The target is acylneuraminate cytidylyltransferase from Verrucomicrobiota.

Target sequence: MLNMKVVGSVIARLGSKRLTYKNLLPYKGVPLVLRAVKFLELCPIVDQVVLSTDSELIARTCMESKAEILLRPDELAEDDVASIPVFHHIIEHFSCDVHVNYNCNFPECSPEVVAKAVALANDTGEALSVPYAIWAQTRERIFNYGNPFEINATRFEDDRIHPLDVHHMEDLLAVHRAHQPDLPDEWSRTIEKKE

Starting nanobody, numbered sequentially along its chain: EVQLVESGGGLVQAGGSLRLSCVASGITFEDSPNAWYRQPPGNERDWVATIGKSGTLVADSVKGRFTVSRDNAKNTLYLQMNSLEPEDTATYYCWDKNTNIWGQGTLVTVSS

A model of the two together, with the target as the first chain:
């Protein structure tokens, strides 16, 4: 652990079929993508944070962070592109011993899960949480086309990954209602008058 | 020489409060993430909280009860612990990410 360089990444495209511009929508007041980047910046095990995106808008949303911004070439921005080619692109530009990806669909996670995934990947080559919130791979696994299709990845579960998986508007709206259940009185008066 | 020195531990009754301090010398906390960890008797060291430029995170087990902060002018990291429970009994360690240096620890014992 002490001699190992860990790159943490968020991969985010502007497009989303189930919820338009999902990665830019707020979760407890912070855009999902920015929240994910800030989470990795606060993880003790992560040495460098990289945001891989197809979108200048997503990149600018994360400009206040210290993450390195990596804009994808067009061929890696297509809807059907698998994650591994994107991870390969990241580690070509940002050298590391272990790469750990955080899926921003799971906005509630603990830095200890990230550390666990990195340790498991360092021991076995590849670790993947169930459900997929954290995916860690050694540099060797990624460059030698680590085989996520083979049943060799160390899969693990951890209760410190909150099961909320943000895919639809209902998921986000439920959280916003729970966080601030009362609408301000002036919303109805303001909206009606400003039309 | 880089040193991190924790203080403020002790014996406290359940429901009580303590404030831990960690003073750094030989480094500056300002641009580094810093963290608190704790090691309960006979157990592994657990993450408690992190502070950095991006904000703070606290473990779910202490959320709402513990607050991490720092005073950059005094080069000091703090952990405010409220509503203490016997399960919070542990040696508390300060950690600096840029140097990967740990303090010696300060013991907190929470009695029922």
């Amino acid at each position: 652990m002490l001699n190992m360089k860990v790159v943490g990444s968020v991969i985010a495209r502007l497009g989303s079929k189930r919820l338009t511009y999902k990665n830019l929508l707020p979760y407890k007041g912070v855009p999902l993508v920015l929240r994910a980047v800030k989470f990795l910046e606060l993880c003790p095990i992560v040495d460098q944070v990289v945001l891989s995106t197809d979108s200048e808008l997503i990149a600018r949303t994360c400009m206040e962070s210290k993450a390195e911004i990596l804009l994808r070439p067009d061929e890696l921005a297509e809807d059907d592109v698998a994650s591994i080619p994107v991870f390969h692109h990241i580690i070509e530009h940002f050298s590391c011993d272990v790469h750990v990806n955080y899926n921003c669909n799971f906005p509630e996670c603990s830095p200890e899960v990230v550390a666990k995934a990195v340790a498991l990947a360092n021991d076995t080559g590849e670790a993947l949480s169930v459900p997929y919130a954290i995916w860690a791979q050694t540099r060797e696994r990624i460059f030698n086309y680590g085989n996520p299709f083979e049943i060799n990845a160390t899969r693990f579960e951890d209760d410190r990954i909150h099961p909320l998986d943000v895919h639809h508007m209902e998921d986000l709206l439920a959280v916003h209602r729970a966080h601030q259940p009362d609408l301000p009185d002036e919303w109805s008066r303001t909206i009606e008058k400003k039309e | 020489e880089v040193q991190l020195v924790e203080s403020g531990g002790g014996l406290v009754q359940a429901g009580g409060s303590l404030r831990l301090s960690c003073v750094a010398s030989g480094i500056t906390f300002e641009d580094s993430p810093n963290a608190w960890y704790r090691q309960p008797p006979g157990n592994e060291r657990d993450w408690v909280a992190t502070i950095g430029k991006s904000g703070t995170l606290v473990a779910d087990s202490v959320k709402g009860r513990f607050t991490v902060s720092r005073d950059n002018a005094k080069n000091t990291l703090y952990l405010q612990m409220n509503s203490l429970e016997p399960e919070d009994t542990a040696t508390y360690y300060c950690w600096d990410k840029n140097t990967n240096i740990w303090g010696q620890g300060t013991l907190v014992t929470v009695s029922s």

Every structure and effect on binding here is a computed prediction, presumably a reasonable guess, but not a measurement.

We begin with T50→S + G55→S + K97→R, and this mutant is predicted to bind far more weakly than the starting nanobody, our baseline. In the baseline, T50 of the binder's CDR2 rests against target L42 and hydrogen-bonds to its backbone, while binder G55 just grazes the same leucine. K97, in CDR3, lies against target P44 and hydrogen-bonds to the backbone of C43, P44 and V46. The mutant cannot be placed reliably on the target, so we have no new contacts to inspect and cannot say which change does the harm.

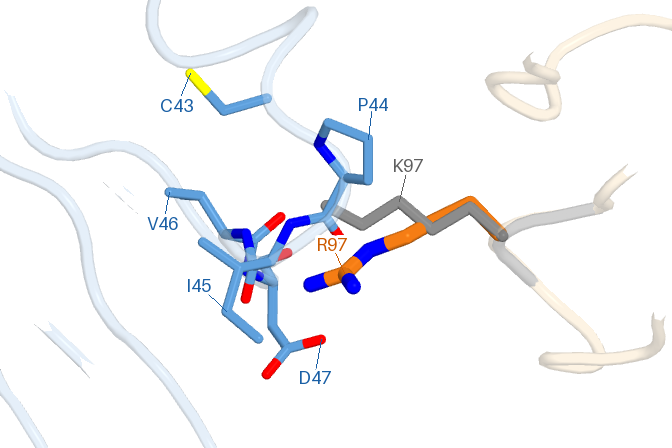
K97→R is overlaid on the baseline pose near target C43, P44 and V46, with the old side chain gray, the new one orange and target residues blue. Throughout, dashed lines are the polar contacts of just the one model drawn; the discussion ignores those that don't recur across predictions.

Back on the starting sequence, take K53→R + S54→E + G55→D, all in CDR2. The calculation strongly disfavors it. Before the changes, binder K53 sits near the similarly charged target K66, and binder S54 leans on target K38 and L42 while hydrogen-bonding to E41. Afterward, no dependable pose emerges. Two new carboxylates near the target's E41 could well be repelled, though that is an inference.

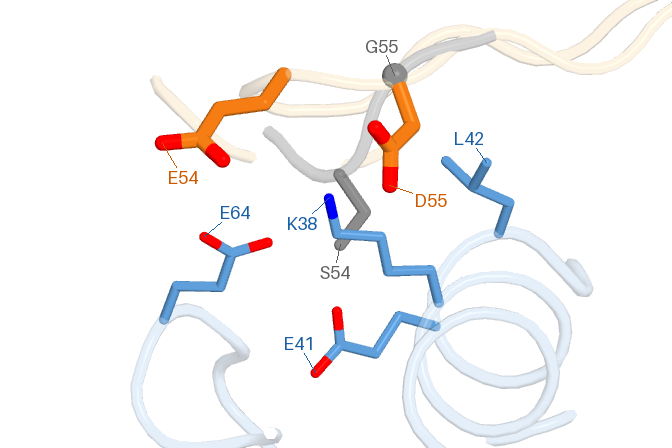
S54→E and G55→D are superimposed on the baseline pose beside target K38, E41 and L42.

What about T50→I alone? It is predicted to bind much worse. Isoleucine keeps threonine's branched shape, but it is larger and has no hydroxyl to offer the backbone of target L42. The mutant's position on the target is uncertain, so the missing hydrogen bond and the extra bulk both remain possible causes.

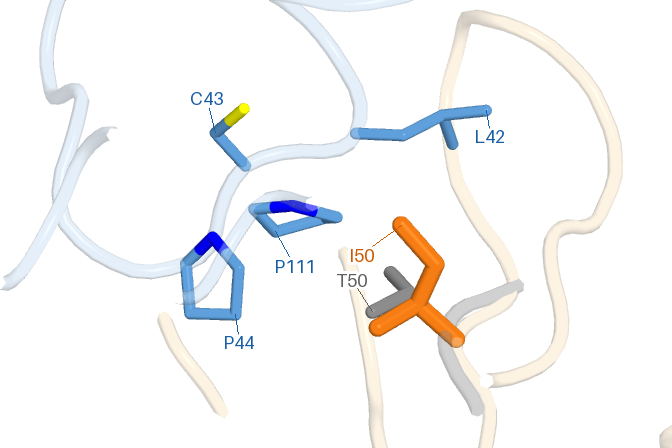
T50→I is shown on the baseline pose with target L42, C43, P44 and P111.

Moving to CDR1, we have P33→I, which is predicted to bind more tightly. The proline only brushes target E41, and the isoleucine brushes both E41 and L42. Such faint contacts do little to explain the gain. A hydrophobic side chain may suit the edge of the L42 patch, or the loop may settle better without proline's constraint on its backbone. This mutant becomes the baseline, and I33 is carried forward.

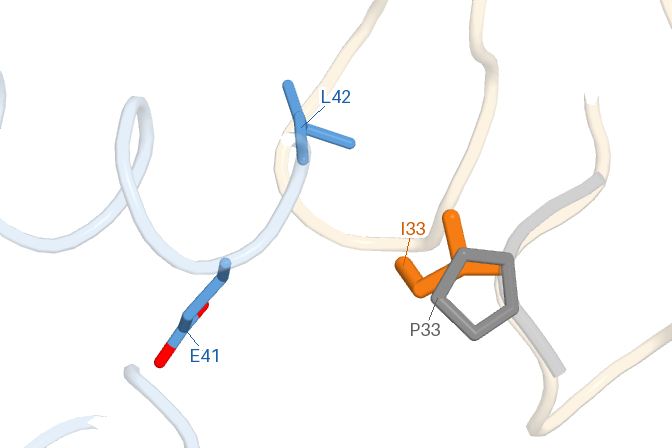
P33→I appears next to target E41 and L42.

On that new baseline, G52→R is heavily disfavored by the calculation. This CDR2 glycine makes only glancing contact with target L42, and with arginine in its place there is no trustworthy model of the complex. My reading is that a long, charged side chain is hard to accommodate where the loop passes close to a hydrophobic residue.

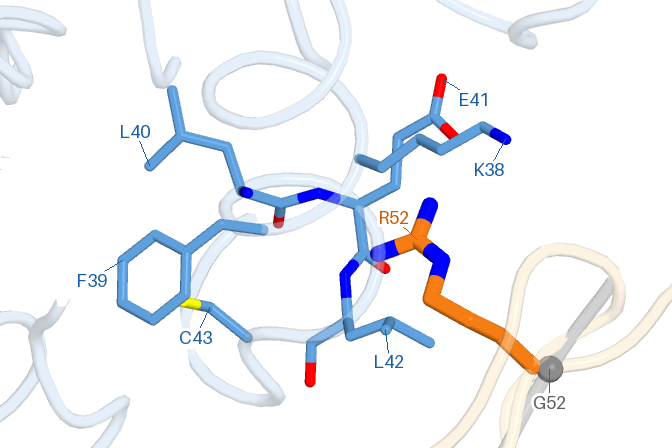
G52→R is laid over the baseline pose alongside target residues K38 through C43.

Next comes G55→D, and predicted binding is much weaker. The glycine hardly reaches target L42, whereas the aspartate packs against it. But next door, binder S54 loses both its contact with target K38 and its hydrogen bond to E41. The new contact seems to come at the expense of more valuable ones, which is a good reason to look at the neighbors of any residue you change.

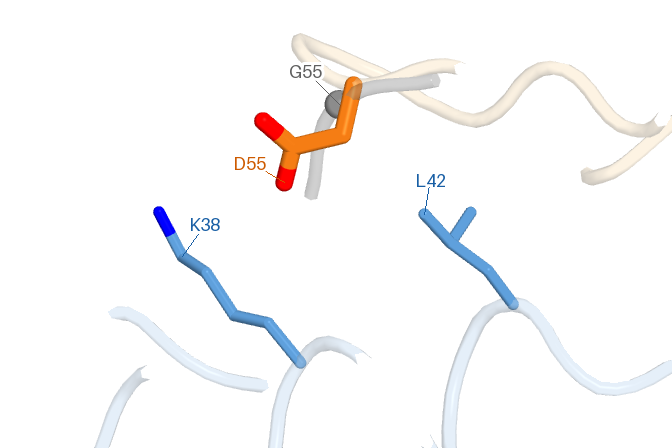
G55→D is drawn with target K38 and L42.

Now consider G55→S + T56→S + L57→G, a mutant predicted to bind far worse. In the baseline, binder G55 and T56 only skim target L42, but L57 nestles against target F39, L42 and P111, a hydrophobic patch well suited to leucine. Glycine removes that side chain entirely. It is a natural suspect, although with three changes and no reliable pose we cannot assign the blame.

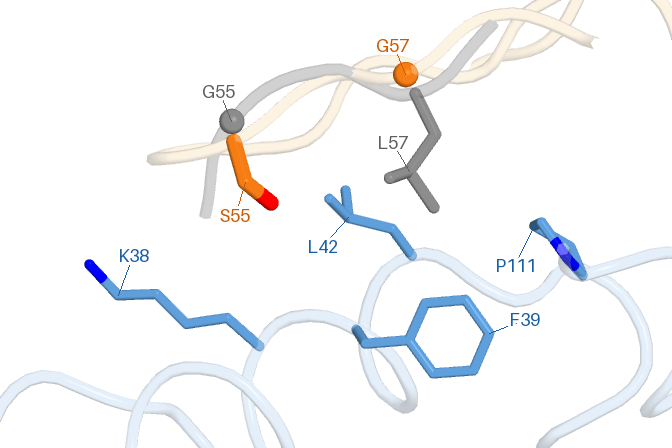
L57→G and G55→S are overlaid on the baseline pose near target F39, L42 and P111.

With S54→D, the calculation comes out strongly against the mutant. Serine touches target K38 and L42 and hydrogen-bonds to E41. Aspartate still touches K38, but it gives up the L42 contact and the hydrogen bond, and it puts a negative charge beside E41. A hydroxyl can donate a hydrogen bond to glutamate and a carboxylate cannot, so an attraction has probably become a repulsion.

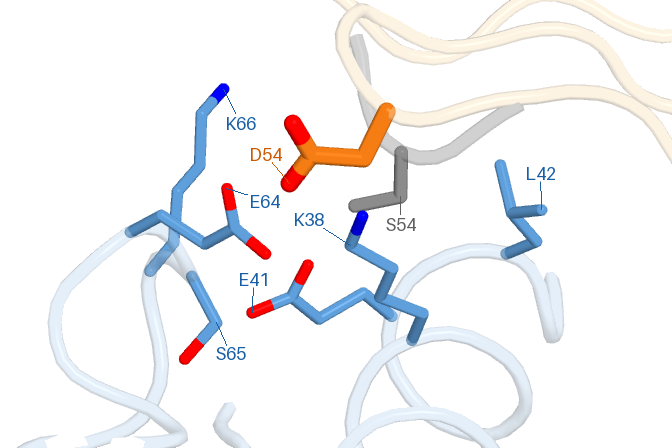
S54→D is shown among target K38, E41, L42 and K66.

The combination D31→E + T50→L + S54→W is predicted to bind much more weakly. Binder D31, in CDR1, hydrogen-bonds to target K66 through its backbone, which glutamate could in principle do as well. The other two changes replace the small hydroxyl-bearing residues that bond to target L42 and E41 with bulky ones. That may crowd the interface, but the complex is too uncertain to show it, and the three effects cannot be separated.

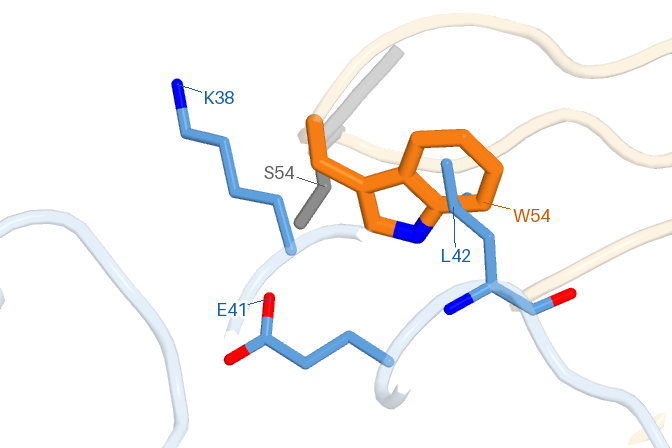
S54→W is superimposed on the baseline pose with target K38, E41 and L42.

For G55→P, the prediction is far worse binding. The glycine lies just within reach of target L42, and the proline mutant finds no convincing placement. Glycine allows backbone angles that other residues resist, and proline is the most restrictive replacement. Since aspartate also fares badly here, as do the combinations containing serine, I infer that the loop needs glycine's flexibility or its small size.

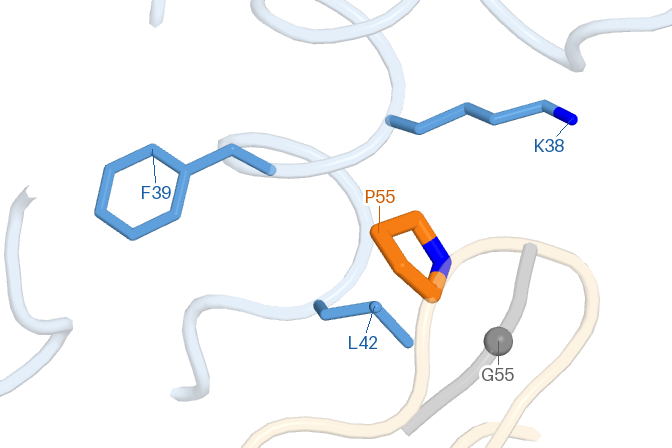
G55→P is placed on the baseline pose beside target K38, F39 and L42.

How does S54→E fare? It is strongly disfavored by the calculation, even though some of its contacts look attractive. Glutamate lies against target K38, E41 and L42 and forms a salt bridge with K38. However, it brings its negative charge close to E41, where serine offered a hydrogen bond, and binder T50 loses its bond to the L42 backbone. The salt bridge apparently cannot pay for those losses.

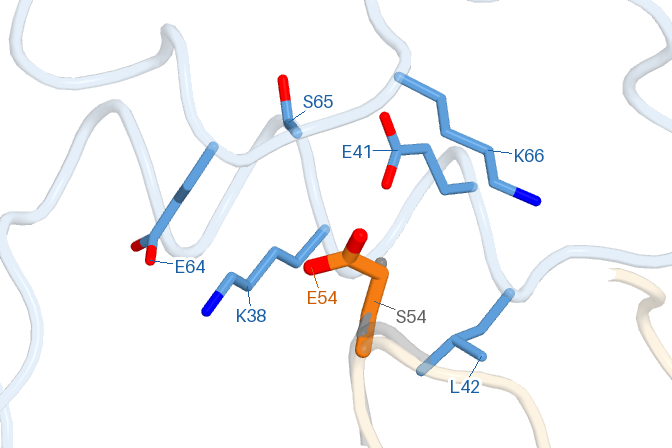
S54→E is drawn among target K38, E41, L42 and K66.

We turn to S54→W + T56→Y + L57→W, where binding is predicted to weaken sharply. Three large aromatics replace the serine that bonds to target E41, a threonine at the fringe of L42, and the leucine that fits against F39, L42 and P111. No credible pose results. Aromatics offer more surface to bury, but this stretch of CDR2 may lack room for them together.

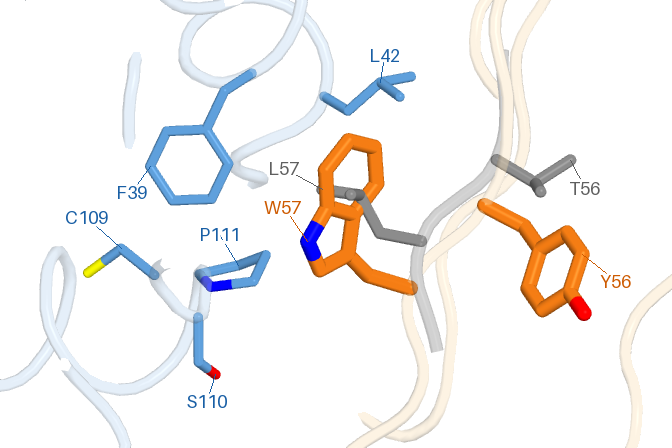
L57→W and T56→Y appear with target F39, L42, S110 and P111.

K53→R on its own is predicted to bind about as well as the baseline. In the current baseline the lysine has no consistent contact with the target, while the arginine rests against target K66. Both partners are positively charged, so any benefit from touching may be offset by repulsion. The baseline keeps its lysine.

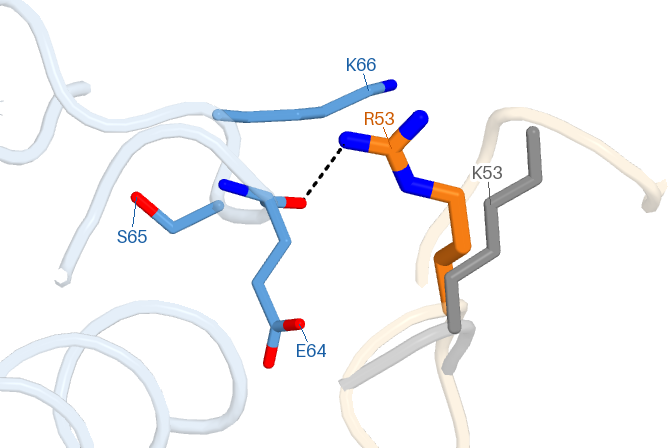
K53→R is shown near target E64, S65 and K66.

Now T50→A, which is predicted to bind far more weakly. Alanine lacks both the hydroxyl that bonds to the backbone of target L42 and some of the bulk that rests on that residue, and the mutant has no well-defined pose. Recall that the larger isoleucine is also disfavored. Together they suggest that this position depends on threonine's particular combination of size and hydrogen bonding.

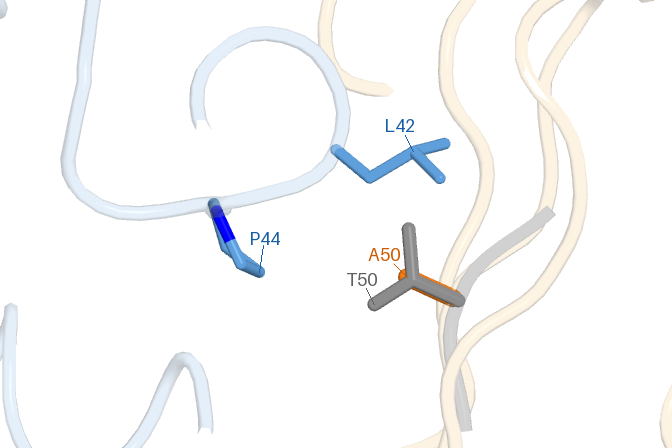
T50→A is drawn beside target L42 and P44.

Take L57→Y, and the calculation disfavors it by a wide margin. The leucine fits against target F39, L42 and P111, while the tyrosine mutant cannot be positioned with any certainty. A longer, flat side chain with a polar tip may be a poor match for this hydrophobic patch. The combinations with glycine or tryptophan here also fare badly, which is consistent with a preference for leucine's size and shape.

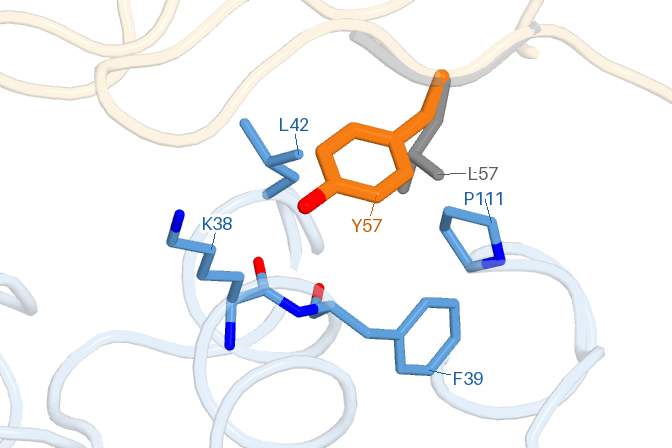
L57→Y is laid over the baseline pose with target K38, F39, L42 and P111.

Then we have F29→L + I33→V + K53→R, and this mutant is predicted to bind better than the baseline. Binder position 29, in CDR1, makes no lasting target contact as either residue. V33 still grazes target E41 but no longer reaches L42, and R53 comes near the like charge of target K66, where the lysine had no steady partner. These contacts do not explain the gain. K53→R alone makes little difference, which hints at an effect on the shape of CDR1, but no single change can take the credit. All three are kept.

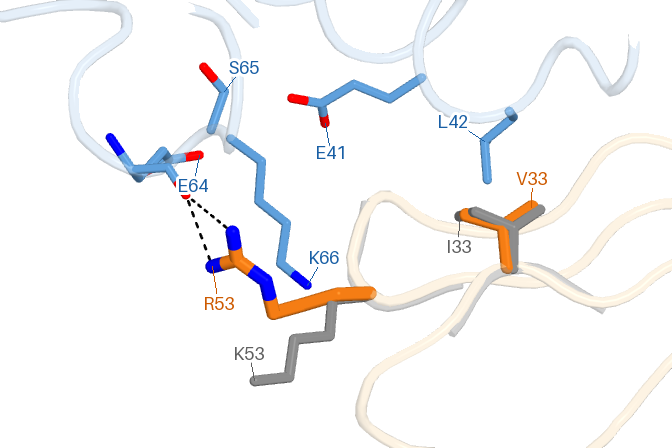
K53→R and I33→V are shown with target E41, L42 and K66.

That mutant is the best design overall. It differs from the starting nanobody by F29→L + P33→V + K53→R, it is predicted to bind far better than that starting point, and its interface is modelled with confidence.

Final sequence: EVQLVESGGGLVQAGGSLRLSCVASGITLEDSVNAWYRQPPGNERDWVATIGRSGTLVADSVKGRFTVSRDNAKNTLYLQMNSLEPEDTATYYCWDKNTNIWGQGTLVTVSS

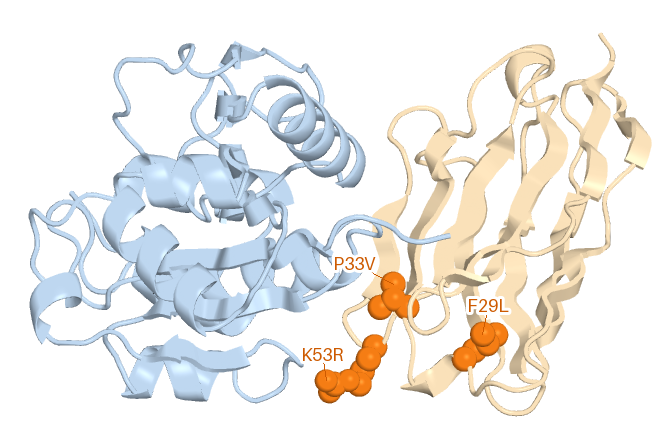
The whole final complex has the target in pale blue and the binder in pale orange, with the changed side chains L29, V33 and R53 as orange spheres.

So what does this target want from a binder? The predictions favor a CDR2 that fits closely around target L42. That means threonine at binder position 50 to hydrogen-bond to the L42 backbone, serine at 54 to bond to target E41, and leucine at 57 to cover target F39, L42 and P111, with glycines kept at 52 and 55. Around this core, binder W47 rests on target P111 and E112, binder W95 rests on target P44, binder K97 bonds to the backbone of target C43 and V46, and the backbone of binder D31 bonds to target K66. None of those four is changed on its own, so their importance is inferred from their contacts.

The predictions argue against an acidic residue at binder position 54 or 55, even one that gains a contact or a salt bridge, and against losing the hydroxyl at 50, arginine at 52, proline at 55 or tyrosine at 57. Both predicted gains involve the edge of the interface and include a branched hydrophobic residue at 33. What the calculation favors, then, is preserving the core contacts and making modest changes around them.